A protein surface that mixes aliphatic side chains with lysines poses a double problem: a partner must cover the hydrocarbon while leaving the charged amino groups solvated or paired. The site studied here, on a Protostomia protein containing the C-terminal domain of large ribosomal subunit protein bL12, was of this kind.

Target sequence: MMAMGAMPMASAPASQEDEDEGDIGAKTVQTSFTIKLNKFDETKKVALIKEIKAVVEGMNLVQAKKFVESVPQIIKSNVPKDEAEKLKKALEAVGGECLIE

Starting minibinder, 90 residues: SWEAERIIEEYIRRVGRDVLEFVYENIQEALGEPEEQLRQVIRTLIDFVPDSPEGRRFKRRYRRFVRRLGGYPREFLRLFARRLRRYLYQ

Backbone model:
Amino acid sequence: MMAMGAMPMASAPASQEDEDEGDIGAKTVQTSFTIKLNKFDETKKVALIKEIKAVVEGMNLVQAKKFVESVPQIIKSNVPKDEAEKLKKALEAVGGECLIE
Amino acid sequence: SWEAERIIEEYIRRVGRDVLEFVYENIQEALGEPEEQLRQVIRTLIDFVPDSPEGRRFKRRYRRFVRRLGGYPREFLRLFARRLRRYLYQ
């Protein structure tokens, strides 16, 4: 039996749970991800600064340079997996090493 | 001034065209900002000069020039933008 505490489960998940009667427990699927810039190729630093400025809204040149020089840095939090993967691919193309968590 | 033009000319010679296009765009963006932001952009632009013995010598000259710039960062960036526009889009 799953302890539900004070909050009921969201109505969407079907549980075929054997709380005494099924053997399927609820599984947590991660739907919110954080992408980090961990390290970068120094020979591509300018291209990386340009790409960071393009993908992070409201960032000016000075901020983008400081961001890249201060790795490891969080690029975005609470994004869907497909967005995190697209950002990772774009940043890897310009020498960024990204981690999705 | 004469020195400003020589500094800008050497910068343009040492920095690649696609980086100069990016630099031009950011100078234009910065010209709409307060003076403190302009000074930060001016200091930042040196970081786009490639690392070489000649580039390192130029970086020292650029830093000395920037320390002497005084109250004219906006005029310097306007001149820089005008020279970049001429070089890139003439």

Helices 2 and 3 of the binder faced the target. Each variant was compared with the parent, meaning the best design up to that point, and every swap was made in the binder. All structures and binding effects described here were computed, and none was measured.

The first variant, Tyr89Asn, altered a helix 5 residue that had no lasting contact with the target. Once the swap was introduced, the predicted interaction persisted essentially unaltered. Asparagine likewise found no partner, suggesting that the position lay outside the interface. The starting design remained the parent.

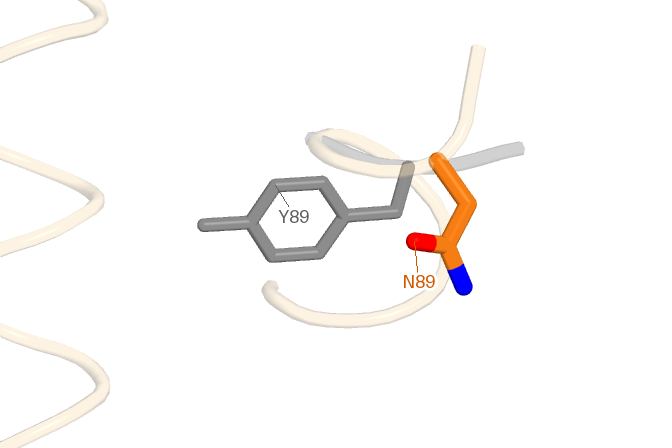
Tyr89Asn, with the old side chain gray and the new one orange; target residues, blue in other close-ups, are too distant to be drawn. Each close-up shows one of several predicted models, with close polar atoms joined by dashes; some don't hold up in repeat predictions, and the text doesn't count them.

Phe22Asp replaced a helix 2 ring that rested against target Ile49, Lys50, Lys53 and Leu61. Introducing it lowered predicted binding, and the swap was dropped. Aspartate formed a salt bridge with Lys53 and still touched Leu61, but no longer reached Ile49 or Lys50. Binder Asn26 gained hydrogen bonds to the target backbone, while binder Val19 and Glu29 lost their contacts. The new polar interactions apparently could not repay the loss of a broad nonpolar surface.

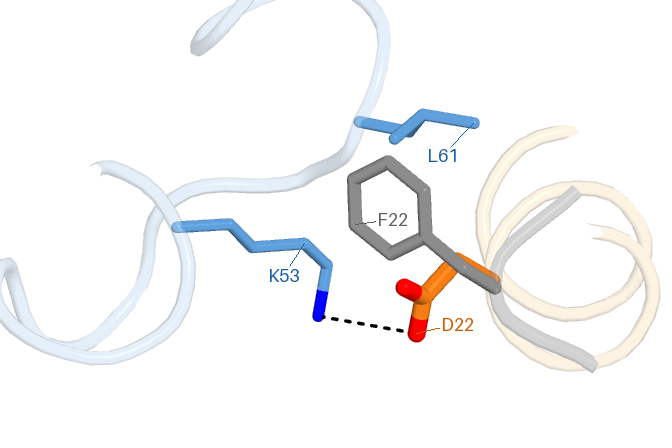
Phe22Asp beside target Lys53 and Leu61, with the old binder laid onto the new pose.

Glu29His changed a helix 2 carboxylate that formed a salt bridge with target Lys53. With histidine in place, the target was predicted to be engaged far worse than by the parent, so glutamate stayed. His29 made no persistent contact. The missing ion pair was an obvious suspect, but a single swap could not distinguish the cost of removing glutamate from that of adding histidine.

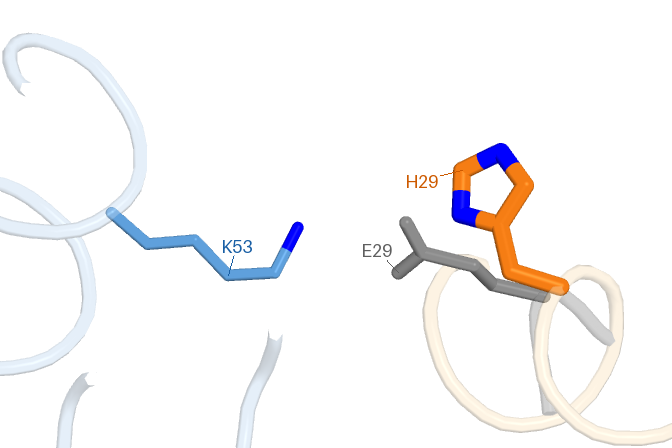
Glu29His beside target Lys53.

The next variant combined Glu29Val, at the same salt bridge, with Gln40Tyr, at a helix 3 residue lying against target Val62. Computed affinity fell sharply, and neither swap was kept. The binder could not be placed reliably on the target, so there were no new contacts to interpret, and the loss could not be assigned to either swap.

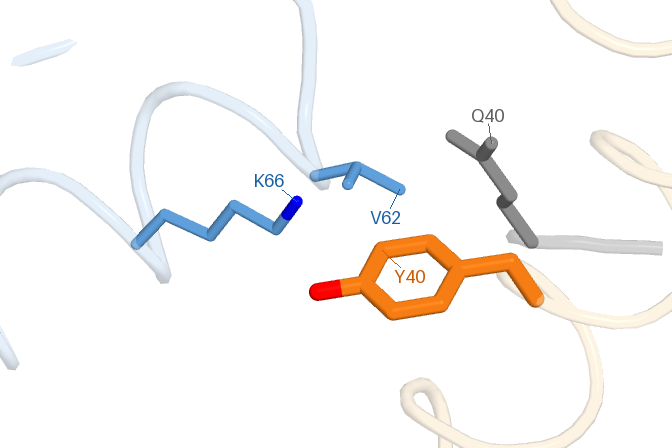
Gln40Tyr with target Val62 and Lys66.

Val19Thr and Thr44Val exchanged methyl and hydroxyl groups in opposite directions. Val19, in helix 2, had touched target Val46, and Thr44, in helix 3, had met target Leu61 and Lys65. Once both were introduced, the modelled interaction strengthened, and this variant became the parent. Thr19 only grazed target Val46 and Lys50, whereas Val44 retained the threonine's contacts. A wholly nonpolar side chain plausibly suited the leucine and the lysine's methylene groups better, although neither swap was tested alone.

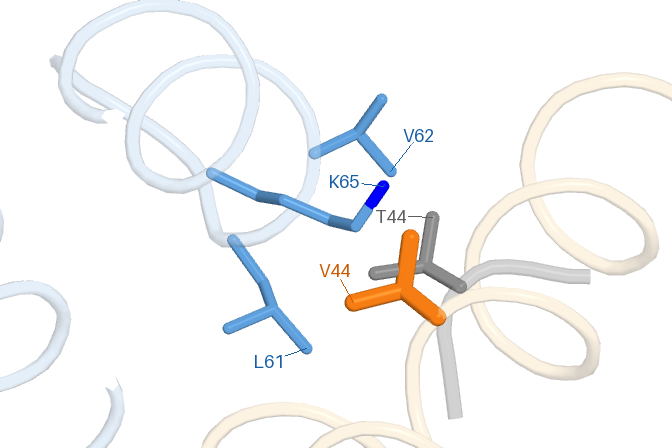
Thr44Val with target Leu61, Val62 and Lys65.

Asn26Phe replaced a helix 2 amide that hydrogen-bonded to target Lys53 and lay against both it and Leu61. Introducing the ring greatly lowered predicted binding, and it was discarded. Phe26 met target Leu61 and Lys65, with the binder sitting differently on the target. The original arrangement probably had no room for so large a group.

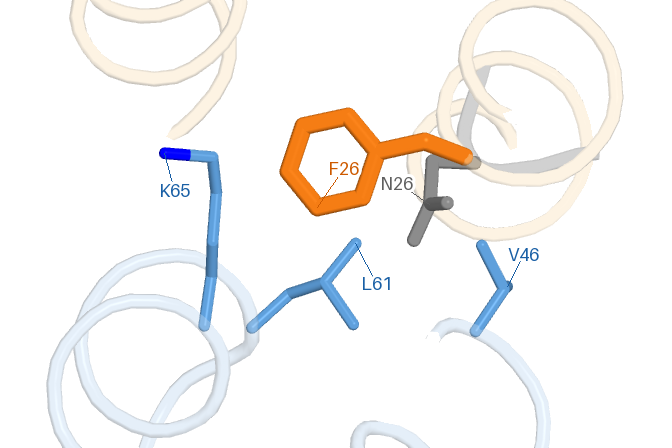
Asn26Phe with target Val46, Leu61 and Lys65, the old binder superimposed on the new pose.

Gln37Tyr changed a helix 3 residue that only brushed target Asn60 and Val62. With tyrosine in place, the target was engaged better in the prediction, and the variant became the new parent. Tyr37 settled against both residues and hydrogen-bonded to the backbone of target Leu61. Its rigid ring probably filled space that the flexible glutamine had covered loosely, while still offering a polar tip.

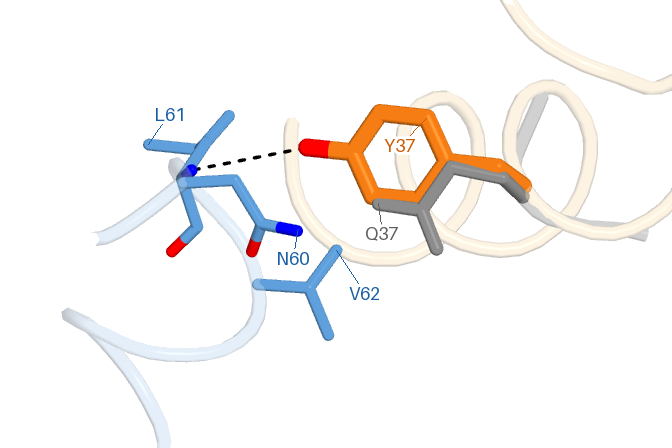
Gln37Tyr with target Asn60, Leu61 and Val62.

Asn26Gly removed the side chain that touched target Leu61 and hydrogen-bonded to Lys53. For this variant, predicted affinity stayed about level, and the parent was retained. Glycine barely reached Leu61, and binder Val44 lost contact with that leucine. Meanwhile, binder Thr19 and Phe22 gained contacts with target Val46 and Ile49, respectively, and binder Tyr37 hydrogen-bonded to target Asn60. These adjustments may have offset the losses; position 26 seemed to tolerate lost volume better than added bulk.

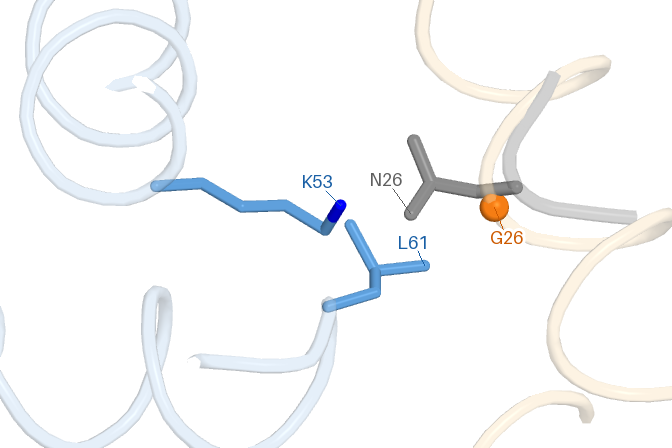
Asn26Gly beside target Lys53 and Leu61.

Val44Trp and Leu45Met altered neighbors in helix 3, the first in contact with target Leu61 and Lys65, the second just within reach of Leu61. Once they were introduced, the computed interaction weakened greatly, and both were dropped. Trp44 lay against target Lys65 and Lys66, having left Leu61, and Met45 had no stable partner. The indole may have been too large for the valine's place, though methionine could have contributed to the loss.

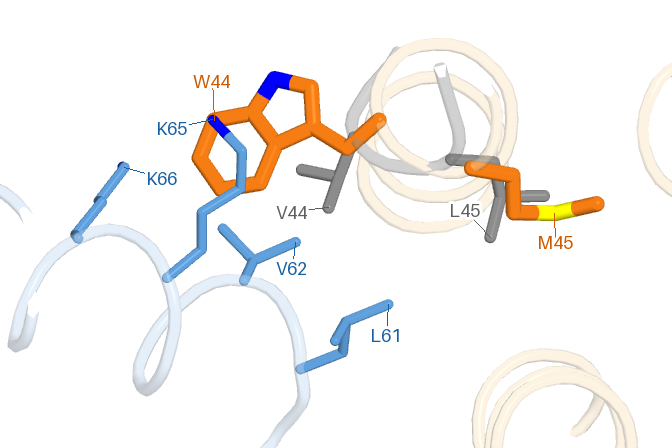
Val44Trp and Leu45Met with target Leu61, Val62, Lys65 and Lys66.

Glu29Ser returned to the glutamate paired with target Lys53. Introducing serine left predicted binding roughly intact, and the parent stood. Ser29 made no regular contact, and binder Asn26 also ceased to lie against Lys53. The salt bridge thus appeared dispensable, at least in this parent, making its loss alone a poor explanation for the histidine result.

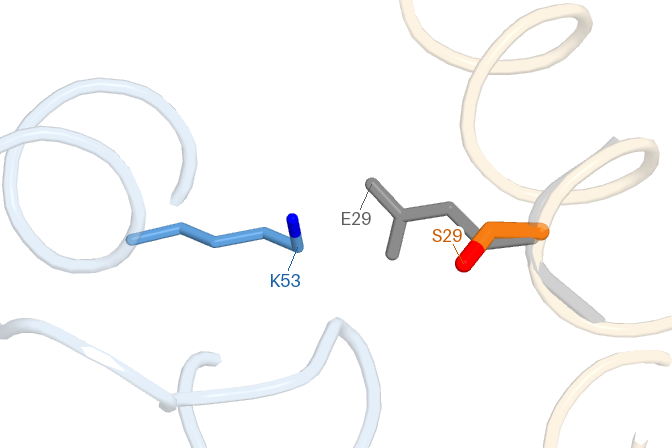
Glu29Ser beside target Lys53.

Phe48Tyr added a hydroxyl to a helix 3 ring that covered target Val46 and Leu61. With tyrosine in place, modelled engagement was far worse than the parent's, and phenylalanine was kept. Tyr48 touched the same residues, so the contacts did not explain the loss. One possibility was that the hydroxyl had to shed water in nonpolar surroundings without gaining a hydrogen bond in return.

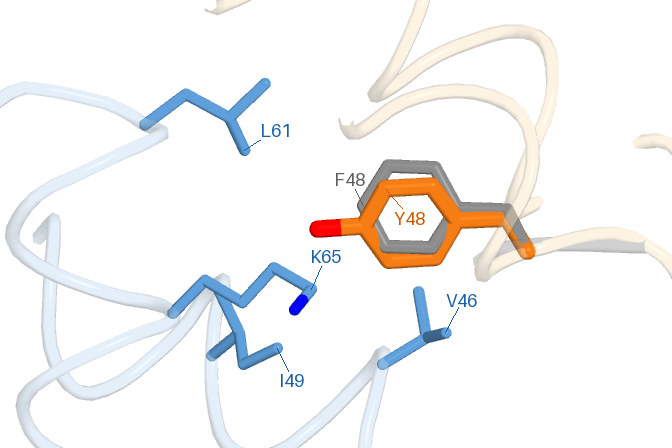
Phe48Tyr with target Val46, Ile49, Leu61 and Lys65, the old binder laid onto the new pose.

Asp18Leu was paired with Asp47Pro. Asp18, in helix 2, grazed target Lys50; Asp47, in helix 3, lay against target Lys65 and formed a salt bridge with it, close to the like charge of target Glu69. Predicted affinity fell steeply, and the pair was rejected. Leu18 still only grazed Lys50, Pro47 scarcely reached target Val46 and Lys65, and binder Tyr37 lost its hydrogen bond to the target backbone. Proline removed the ion pair and, lacking an amide hydrogen, may have distorted the helix, but its effect was not isolated.

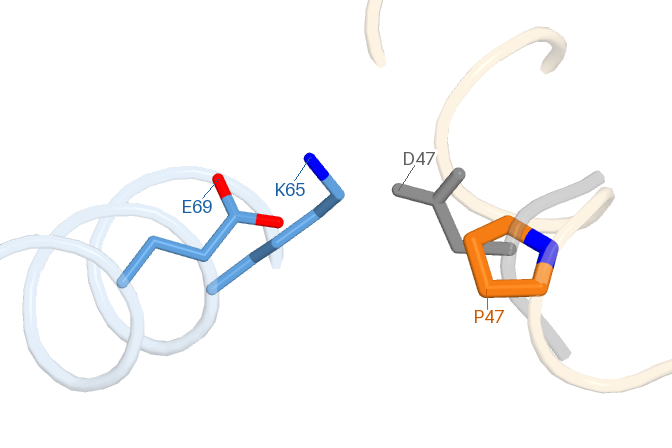
Asp47Pro with target Lys65 and Glu69.

Tyr89Asn was then tried in the current parent, where the tyrosine still had no consistent target contact. Once it was introduced, the predicted interaction was again much the same, and the swap was not retained. Asn89 made no lasting contact either, as expected of a position away from the site.

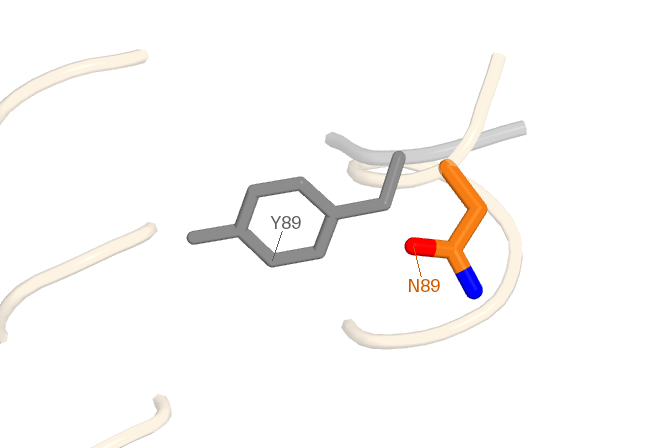
Tyr89Asn, with no target residue near enough to be drawn.

Asp47Glu lengthened the acid paired with target Lys65, while Phe48Lys replaced the ring over target Val46 and Leu61. Introducing them together severely lowered computed binding, and both were discarded. No dependable model of the complex emerged. Placing a charge against nonpolar residues seemed the likelier cause, consistent with the Phe48Tyr result, although the longer acid could not be excluded.

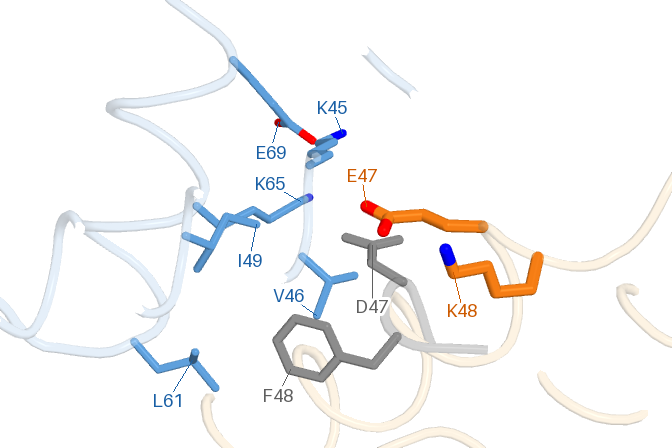
Asp47Glu and Phe48Lys, laid onto the earlier design's pose, with target Lys45, Val46, Ile49, Leu61, Lys65 and Glu69.

Tyr62Phe removed a hydroxyl from a residue in binder helix 4 that had no sustained contact with the target. With phenylalanine in place, the target was predicted to be engaged better, and this variant became the parent. Phe62 also stayed off the interface, but binder Phe22 picked up contact with target Ile49, which had come and gone between models, and binder Val44 reached target Val62. A small adjustment of the binder's helices may have been responsible, though the evidence was indirect.

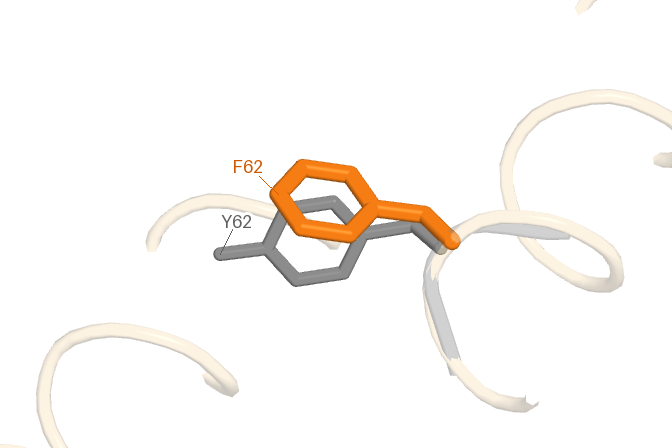
Tyr62Phe in the binder, with no target residue close enough to be drawn.

Phe22Leu and Asn26His changed successive turns of helix 2, where the ring spanned target Ile49, Lys50, Lys53 and Leu61 and the amide met Lys53 and Leu61. Modelled affinity fell far below the parent's, and neither swap was kept. Leu22 retained only Lys50, His26 touched Lys53 and Leu61 without the former hydrogen bond, and binder Gln40 lost target Val62. Reduced coverage at position 22 and added bulk at 26 both echoed earlier losses, and either might have dominated.

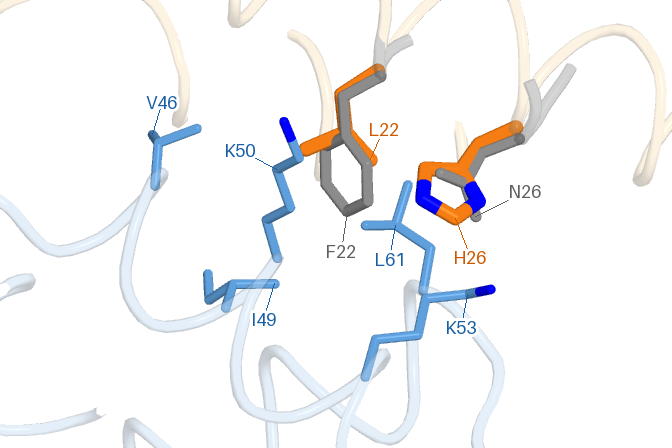
Phe22Leu and Asn26His with target Val46, Ile49, Lys50, Lys53 and Leu61.

Glu29Leu put a hydrocarbon in place of the acid paired with target Lys53. Once it was introduced, the computed interaction persisted with little change, and glutamate remained in the parent. Leu29 only skimmed the lysine. Like serine, it suggested that the ion pair was worth little, perhaps because water competed for both charges. The contacts left the histidine penalty unexplained.

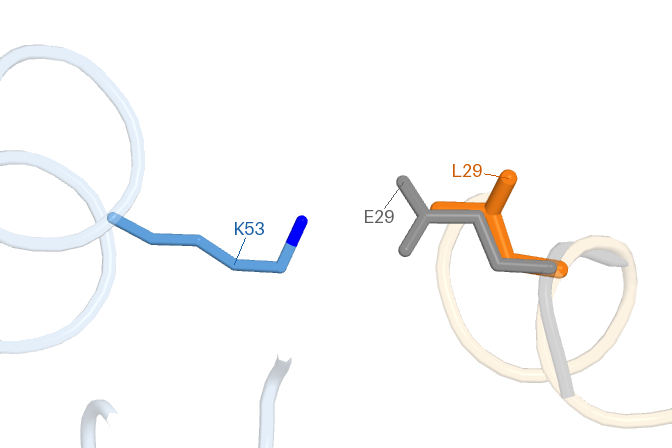
Glu29Leu beside target Lys53.

Asp18Glu added a methylene group to the acid that lightly touched target Lys50. Introducing it left predicted binding about where it had been, and it was not adopted. Glu18 formed no lasting contact, suggesting that extra reach offered little at this edge of the site.

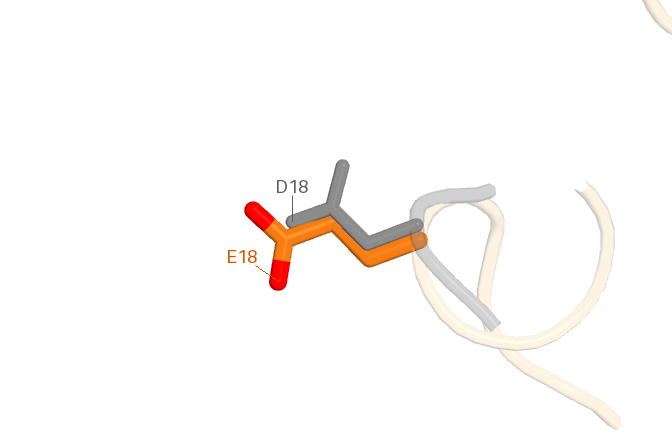
Asp18Glu, with no target residue within drawing distance.

The best design overall was the Tyr62Phe variant, which also carried Val19Thr, Gln37Tyr and Thr44Val. It was predicted to bind far better than the starting design, and its interface was modelled with confidence.

Final sequence: SWEAERIIEEYIRRVGRDTLEFVYENIQEALGEPEEYLRQVIRVLIDFVPDSPEGRRFKRRFRRFVRRLGGYPREFLRLFARRLRRYLYQ

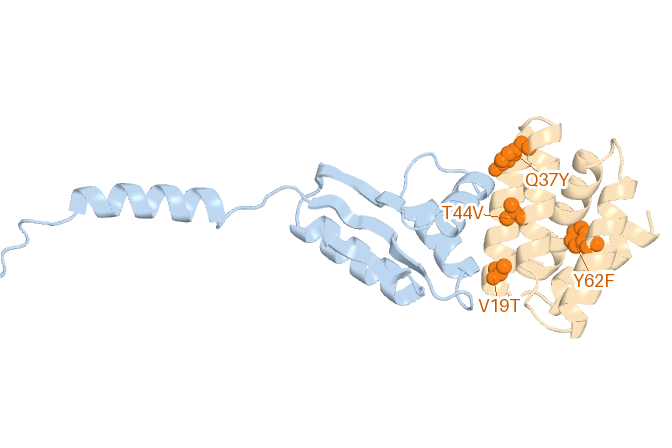
The final complex, with the target pale blue, the binder pale orange and the side chains that differ from the start as orange spheres.

Taken together, the predictions favored closely fitted nonpolar cover for target Val46, Ile49, Leu61 and Val62 and for the stems of the surrounding lysines. In the binder, this meant phenylalanines at positions 22 and 48, a tyrosine at 37 against target Asn60 and Val62, and a compact valine at 44, whose benefit was seen only together with Thr19. Away from the interface, phenylalanine was preferred to tyrosine at binder position 62.

Binder position 26 was best kept small, as asparagine or glycine. Gln40 and Asp47 supplied contacts with target Val62 and Lys65, respectively, though neither was changed alone, while the salt bridge from binder Glu29 appeared optional. The predictions argued against added polarity at 22 or 48, large rings at 26 and histidine at 29. Less certainly, because these swaps came in pairs, they also disfavored leucine at 22, tyrosine at 40, tryptophan at 44 and proline at 47.